A tyrosine on a beta strand is the landmark of this site, which also takes in a neighboring helix and an acidic C-terminal tail. The target is a BLUF domain-containing protein from Methylibium, and the binder is a nanobody.

Target sequence: MTTLSQFLYLSQVRGDKPFETIAEVVAEARRLNAEQSITGVLVFDGAQVCQYVEGEPGAIDALIERLVVDQRHEKLQVLHHGPLPGERRFAGWRLGYLMLDDGGDLTRFDALGGEDAIASFLEQLPWVDLEP

Starting nanobody: QVQLVESGGGLVQAGGSLRLSCAASGITLSNGPSAWYRQDPGKQRALVARISLRGRTKYDDSVKGRFTISRDNAKNTVHLQMNSLKPEDTAVYYCNAFSFKEGKEYWGQGTQVTVSS

Co-folded model of the target and the binder:
Amino acid sequence: MTTLSQFLYLSQVRGDKPFETIAEVVAEARRLNAEQSITGVLVFDGAQVCQYVEGEPGAIDALIERLVVDQRHEKLQVLHHGPLPGERRFAGWRLGYLMLDDGGDLTRFDALGGEDAIASFLEQLPWVDLEP
Amino acid sequence: QVQLVESGGGLVQAGGSLRLSCAASGITLSNGPSAWYRQDPGKQRALVARISLRGRTKYDDSVKGRFTISRDNAKNTVHLQMNSLKPEDTAVYYCNAFSFKEGKEYWGQGTQVTVSS
């Protein structure tokens, strides 16, 4: 019997071609996450990502290890890592695109931690263009 | 082989109207956001209008109330209705679309809009 893990982080896409970088990341993530039963949402705003994932603790730990060394992003900020209370929130892994004007970005979560960060992220999802 | 092809640009007098169209092939526009950008000489492309996959719209402040973005899902096109045109609207206008399937952004070749006094 294993309680699932959940993980939420914020980071900045490195380089001057963030859409090309995200294309690579998404192609890789769809395959790996399906193989390891990781579900969640990666939200991209054109410069930054905020990703929520849930899955078996070992799979989540392995994903975190890959994220820490991934040169395609920087300023990785863990907003929450811990047990998932209850069942999965997502049936699969999806990309989201956040339509924000200049002042709007994903960094508003900087001051949050723990379950407050999860709750704030979930409240933003209705405003995100989630892939069908 | 995704293609976005703009049309509808041209020369128009101040106060006039133009309707830009962007025909897409290789992607389905209703499955992601689409946008119109403009480029002034020597500057980077700037967002003019965006429409989400759900139909929500956002506009640059300088065009609110004058420009309308819309999408025709049956024809797989996105449009920019440009009313009350001003000389400062003169630019090359580019169609833009984001594909969730590919995780990629696509651009058209651009269409020139010139507004004379």
């Amino acid at each position: 019997m294993t309680t699932l893990s959940q993980f939420l982080y914020l980071s900045q896409v490195r380089g001057d071609k963030p859409f090309e970088t995200i294309a690579e990341v998404v192609a890789e993530a769809r395959r790996l996450n399906a193989e390891q039963s990781i579900t969640g949402v990666l939200v991209f705003d054109g410069a930054q990502v905020c990703q929520y994932v849930e899955g078996e603790p070992g799979a989540i730990d392995a994903l975190i290890e890959r994220l820490v060394v991934d040169q395609r992003h920087e300023k990785l900020q863990v907003l929450h890592h811990g047990p998932l209370p209850g069942e999965r929130r997502f049936a699969g892994w999806r990309l989201g695109y956040l339509m924000l004007d200049d002042g709007g970005d994903l960094t508003r979560f900087d001051a949050l931690g723990g379950e407050d960060a999860i709750a704030s992220f979930l409240e933003q999802l209705p405003w995100v263009d989630l892939e069908p | 082989q995704v293609q976005l092809v703009e049309s509808g640009g041209g020369l128009v007098q101040a106060g006039g109207s133009l309707r830009l169209s962007c025909a897409a092939s290789g992607i389905t526009l209703s499955n992601g956001p689409s946008a119109w950008y403009r480029q002034d000489p020597g500057k980077q492309r700037a967002l003019v209008a965006r429409i989400s996959l759900r139909g929500r719209t956002k506009y640059d402040d300088s065009v609110k109330g004058r420009f309308t973005i819309s999408r025709d899902n049956a024809k797989n096109t996105v449009h920019l209705q440009m009313n009350s045109l001003k000389p400062e609207d003169t630019a090359v206008y580019y169609c833009n679309a984001f594909s969730f399937k590919e995780g990629k952004e696509y651009w058209g070749q651009g269409t020139q809009v010139t507004v004379s006094s």

Every structure and binding effect described here is computed, not measured. Numbering runs sequentially along each chain, without an antibody scheme. All edits are in the nanobody, and each variant is compared with the reference, meaning the best design so far.

## Variant 1: Asn96Tyr

With Asn96Tyr, predicted binding holds steady. In CDR3, the asparagine has no consistent partner, whereas tyrosine hydrogen-bonds to target Tyr97 and rests against Met99. The new contacts bring no clear gain, so the starting design remains the reference.

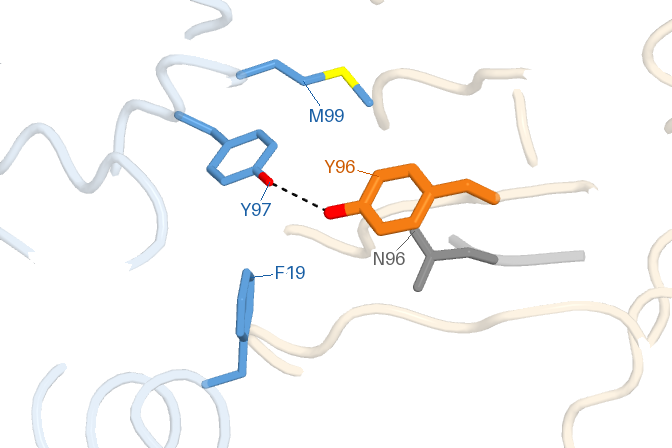
Asn96Tyr near target Phe19, Tyr97 and Met99, with the old side chain gray, the new one orange and target residues blue. These views use one predicted model apiece and draw its polar contacts as dashes; a bond that most other predictions lack is treated as absent in the text.

## Variant 2: Pro33Trp and Arg56Phe

The modelled effect of Pro33Trp with Arg56Phe is strongly detrimental. Originally, Pro33 in CDR1 lies against target Tyr97, while Arg56 in CDR2 contacts target Trp127 and hydrogen-bonds to the Pro126 backbone. The variant cannot be placed reliably, and either the added bulk or the missing hydrogen-bond donor could be responsible.

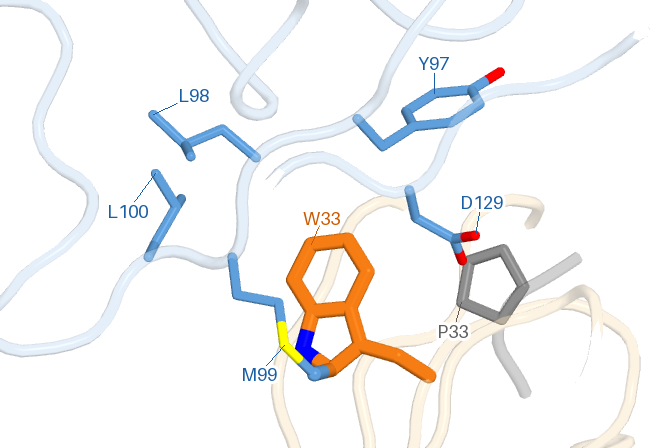
Pro33Trp beside target Tyr97, Met99 and Asp129.

## Variant 3: Phe100Arg

Phe100Arg is predicted to strongly disfavor complex formation. This CDR3 phenylalanine sits between the target's strand (Leu95 to Tyr97) and tail (Asp129 to Glu131), its backbone hydrogen-bonded to target Arg30. No dependable pose emerges with arginine, which probably replaces the ring's nonpolar packing poorly despite the acids nearby.

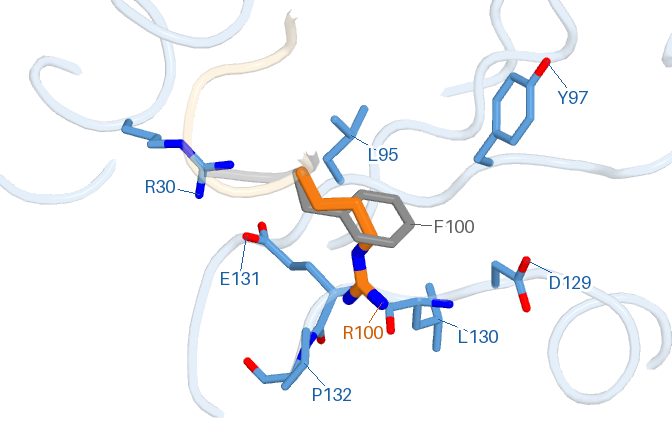
Phe100Arg overlaid on the reference pose, near target Arg30, Leu95, Tyr97 and Glu131.

## Variant 4: Ser52Gly and Phe98Trp

With Ser52Gly and Phe98Trp in place, binding is expected to fall far below the reference. Ser52 in CDR2 only grazes target Asp129, while Phe98 in CDR3 nestles against target Phe19, Leu95 and Tyr97. Tryptophan may be too large there, but the pose is uncertain and the edits are confounded.

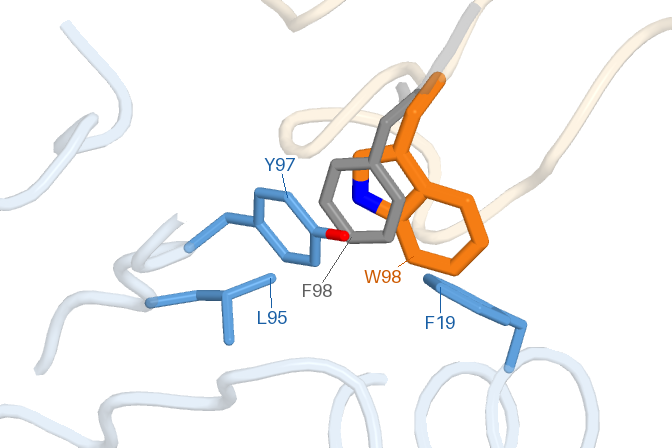
Phe98Trp among target Phe19, Leu95 and Tyr97.

## Variant 5: Ser52Gly

With Ser52Gly alone, predicted binding weakens. Serine's faint contact with target Asp129 hardly explains this, and the variant gives no trustworthy pose. The drop is milder than in the previous variant, suggesting that Phe98Trp adds its own penalty.

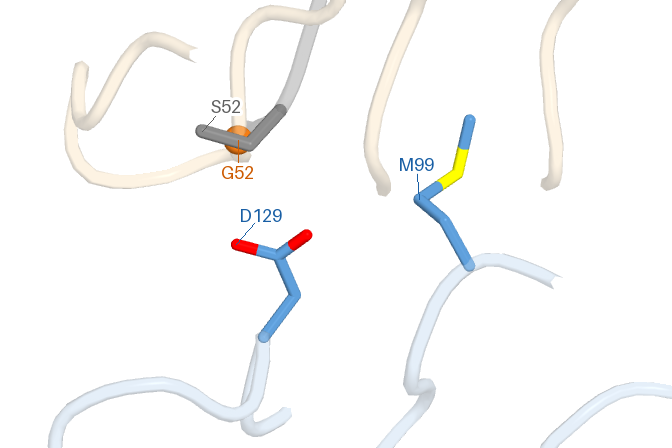
Ser52Gly near target Met99 and Asp129.

## Variant 6: Arg50Lys

The computed effect of Arg50Lys is highly unfavorable. Arg50 in CDR2 leans on target Met99, and with lysine the placement becomes uncertain. The charge is unchanged, so arginine's reach or flat guanidinium group may be what counts.

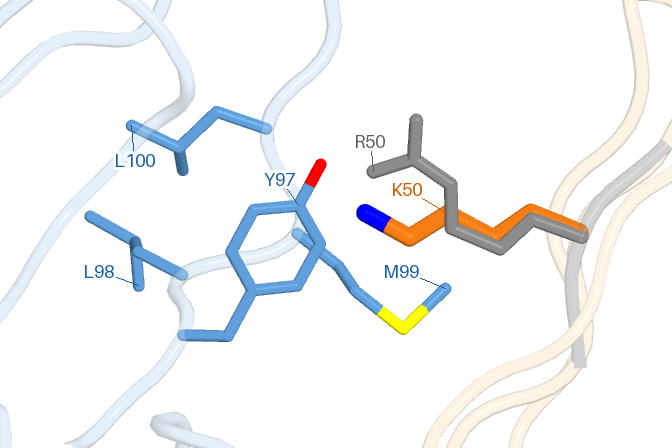
Arg50Lys overlaid on the reference pose, near target Tyr97 and Met99.

## Variant 7: Lys58Ile and Phe100Val

Lys58Ile with Phe100Val likely disfavors complex formation by a wide margin. Lys58 in CDR2 just brushes target Asp101, whereas Phe100 spans strand and tail. Valine may be too short for that job, though with paired edits and no reliable pose, neither can be singled out.

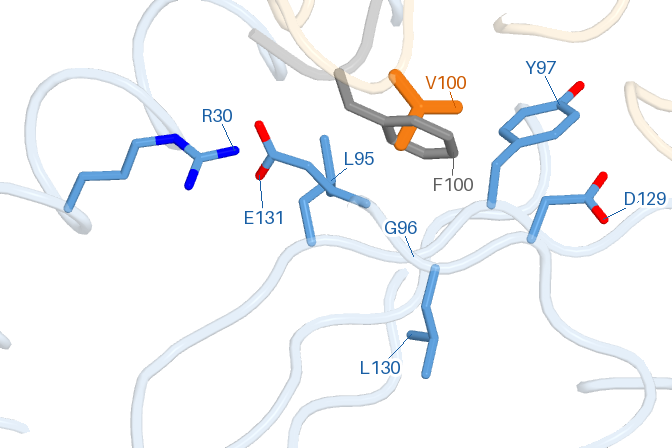
Phe100Val among target Leu95, Tyr97, Asp129 and Glu131.

## Variant 8: Ser52Gly and Gly103Val

Once Ser52Gly and Gly103Val are combined, binding is expected to rise far above the reference. Gly103 in CDR3 merely skims the target helix, but valine settles against Ile22, Ala23 and Val26 there, plus the strand's Leu95. Gly52 stays marginal, near target Met99 and Asp129, and nanobody Pro33 picks up Met99.

Since Ser52Gly alone does worse, valine covering this hydrophobic patch is the likelier cause, although it is never tested separately. Both edits enter the reference.

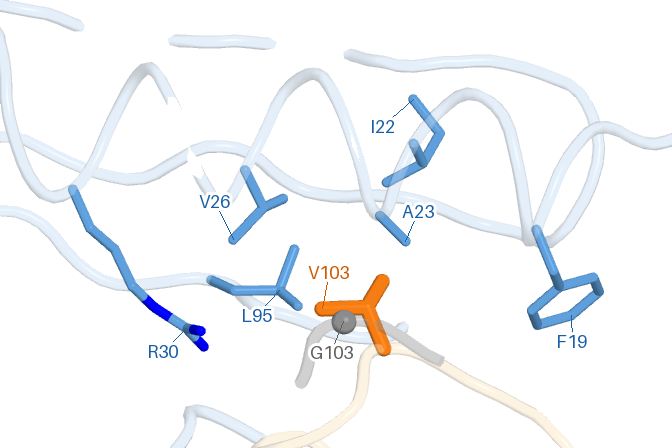
Gly103Val facing target Ile22, Ala23, Val26 and Leu95.

## Variant 9: Asn31Met and Val103Phe

With Asn31Met and Val103Phe, predicted binding weakens sharply. Asn31 in CDR1 has only a glancing contact with target Pro132, while Val103 already fits against the helix. Phenylalanine may overfill that space, but the pose is unresolved and Asn31Met could contribute.

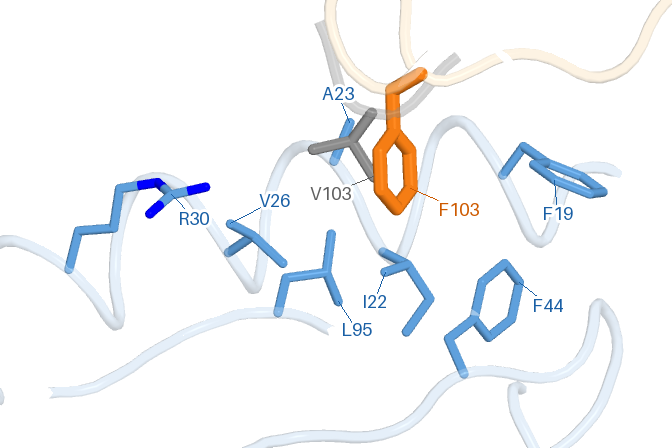
Val103Phe near target Ile22, Ala23, Val26 and Leu95.

## Variant 10: Phe100Gly

The modelled effect of Phe100Gly is severely detrimental, and no convincing pose remains. Glycine could in principle keep the backbone hydrogen bond to target Arg30, so the likely cost is losing the ring between strand and tail, perhaps along with loop rigidity.

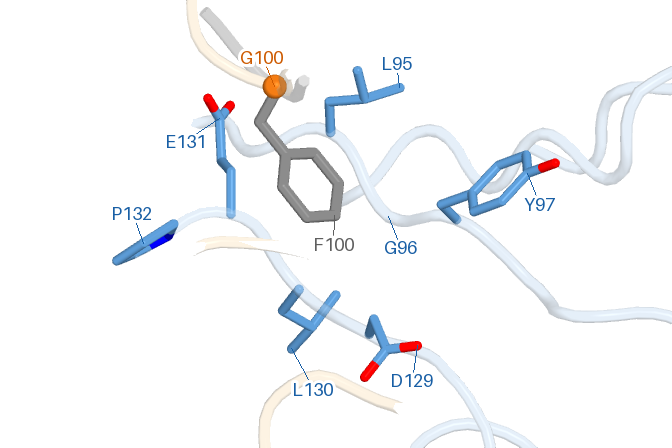
Phe100Gly overlaid on the reference pose, near target Leu95, Tyr97 and Leu130.

## Variant 11: Phe100Met

Phe100Met likely disfavors complex formation. Methionine keeps the hydrogen bond to target Arg30 and the contacts with the strand and Glu131, but loses Asp129 and Leu130. Nanobody Pro33 also lets go of target Met99. A long nonpolar chain seems only a partial substitute for the broad ring.

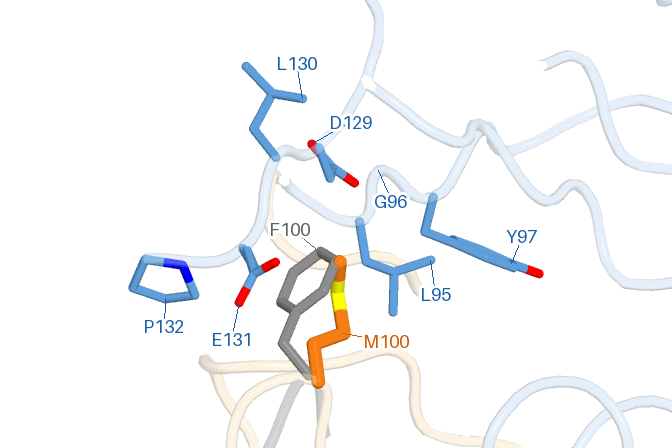
Phe100Met among target Leu95, Tyr97, Asp129, Leu130 and Glu131.

## Variant 12: Phe100Asn

For Phe100Asn, binding is expected to drop well below the reference, and the nanobody has no secure placement. A short polar amide presumably cannot cover the strand and tail surface that phenylalanine does, consistent with methionine being the least damaging replacement.

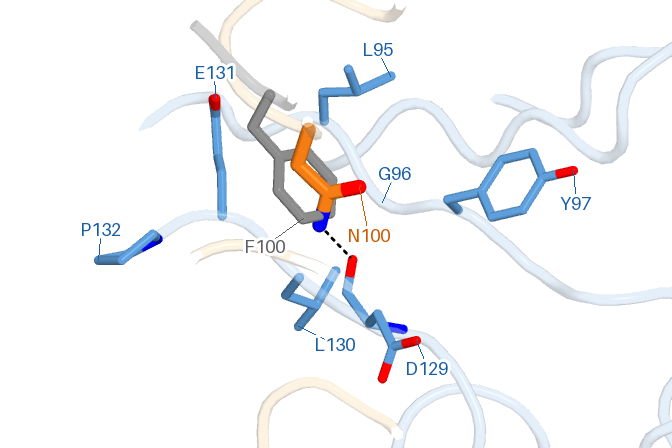
Phe100Asn near target Leu95, Tyr97 and Leu130.

## Variant 13: Asn96Tyr

With Asn96Tyr on the current reference, predicted binding improves. Tyrosine again replaces an unengaged asparagine, hydrogen-bonding to target Tyr97 and contacting Met99. This time the nanobody's framework Tyr37 also meets Met99. The edit is neutral on the starting design, so its value apparently depends on the background. It is carried forward.

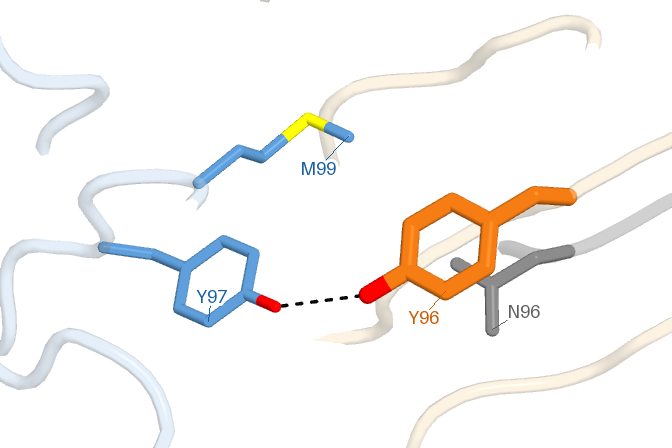
Asn96Tyr beside target Tyr97 and Met99.

## Variant 14: Leu53Ile

The computed effect of Leu53Ile is favorable. In CDR2, both isomers contact target Asp129 and Pro132 and make a backbone hydrogen bond to Asp129. Nanobody Asn31 gains packing with target Pro132, while nanobody Arg56 loses its hydrogen bond to target Pro126. That trade does not clearly explain the gain. Ile53 joins the reference.

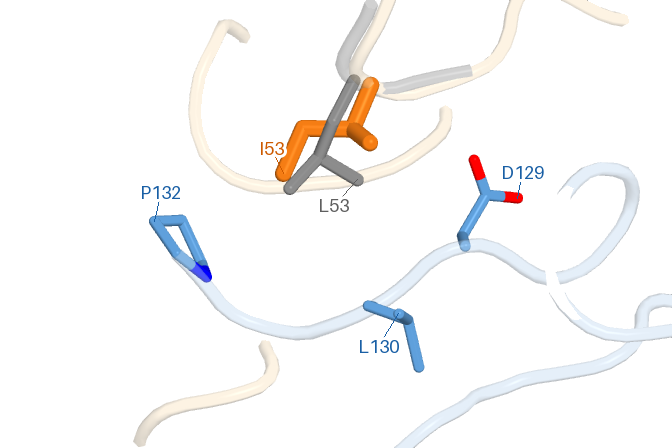
Leu53Ile near target Asp129, Leu130 and Pro132.

## Variant 15: Phe98Ala

Phe98Ala is predicted to disfavor complex formation heavily, leaving the pose undetermined. The reference ring touches target Phe19 and Tyr97, and a methyl group probably cannot bridge those aromatics.

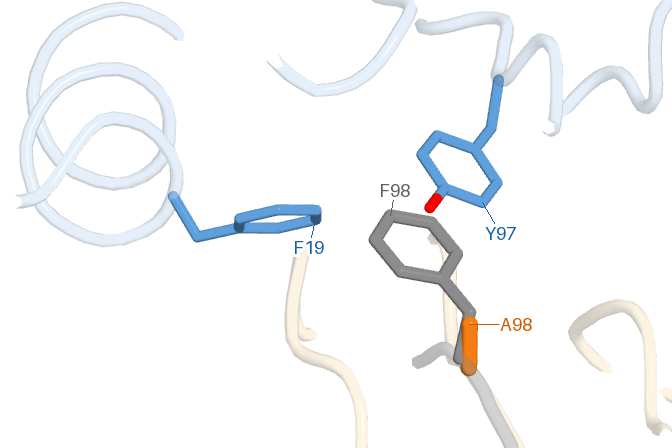
Phe98Ala overlaid on the reference pose, beside target Phe19 and Tyr97.

## Variant 16: Tyr96Ile and Phe98Trp

With Tyr96Ile and Phe98Trp together, binding is expected to decrease greatly relative to the reference. Ile96 loses the hydrogen bond to target Tyr97 and the contact with Met99, while Trp98 still reaches target Phe19 and Tyr97. The visible loss is at nanobody position 96, but tryptophan may also fit poorly.

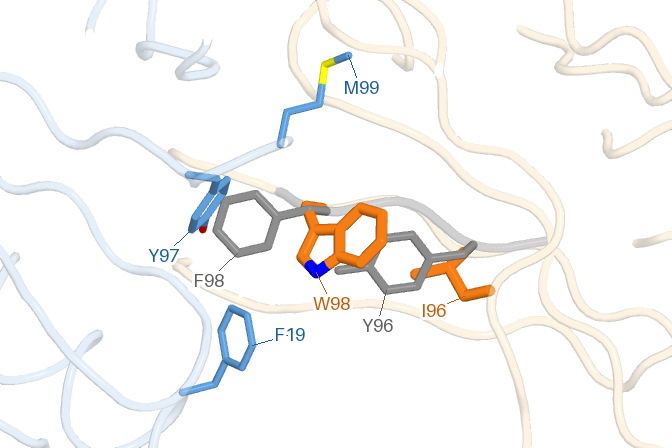
Phe98Trp and Tyr96Ile near target Phe19, Tyr97 and Met99.

## Variant 17: Phe98Met

With Phe98Met, predicted binding weakens. Methionine retains target Phe19 and Tyr97 as partners, so the contacts alone do not explain it. A rigid ring plausibly suits these aromatic neighbors better than a flexible chain.

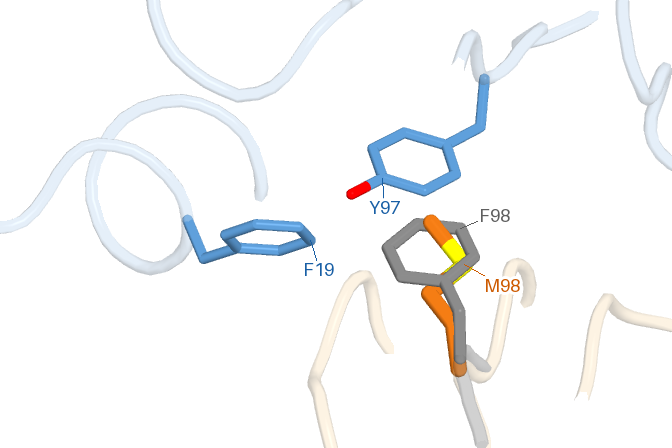
Phe98Met beside target Phe19 and Tyr97.

## Variant 18: Ala35Trp and Arg50Lys

The modelled effect of Ala35Trp with Arg50Lys is detrimental. In CDR1, Trp35 reaches target Tyr97 and Met99, where alanine only grazes Met99, but nanobody Pro33 loses both. Lys50 keeps the salt bridge to target Asp129 that Arg50 makes in this reference, yet loses Met99.

Nanobody Lys58 trades its salt bridge with target Asp101 for contact with Asp102, including a backbone hydrogen bond, and nanobody Phe98 regains target Leu95. The new contacts seem not to repay those lost, and neither edit is kept.

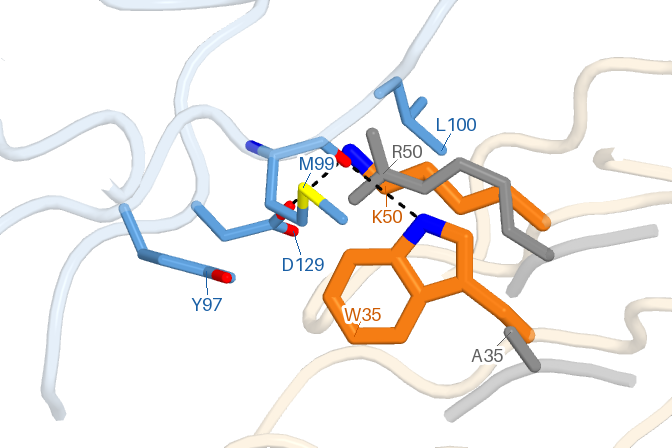
Arg50Lys and Ala35Trp near target Tyr97, Met99 and Asp129.

## The resulting design

The best design is variant 14, carrying Ser52Gly, Leu53Ile, Asn96Tyr and Gly103Val. It has a confidently modelled interface and is predicted to bind far better than the start.

Final nanobody: QVQLVESGGGLVQAGGSLRLSCAASGITLSNGPSAWYRQDPGKQRALVARIGIRGRTKYDDSVKGRFTISRDNAKNTVHLQMNSLKPEDTAVYYCYAFSFKEVKEYWGQGTQVTVSS

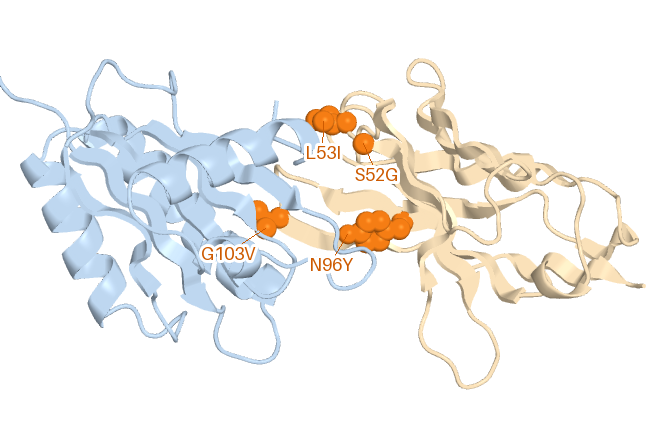
The final complex, with the target pale blue, the nanobody pale orange and side chains that differ from the start as orange spheres.

The predictions favor an aromatic CDR3 around target Tyr97. Nanobody Phe100 joins the strand to the tail, Phe98 bridges target Phe19 and Tyr97, and Tyr96, in the right background, adds a hydrogen bond to Tyr97. The hydrophobic helix patch appears to suit a compact branched residue such as nanobody Val103.

Along the target's loops, the modelled preference is for nanobody Arg50, which meets both Met99 and Asp129, and for isoleucine over leucine at nanobody position 53. Nanobody Lys58 pairs with target Asp101, though its value is never isolated.

The predictions argue against replacing either phenylalanine, especially with something small or, at position 100, polar, and against lysine at position 50. Bulky aromatics at nanobody positions 33, 35, 56 and 103 also look risky, though each appears only alongside another edit.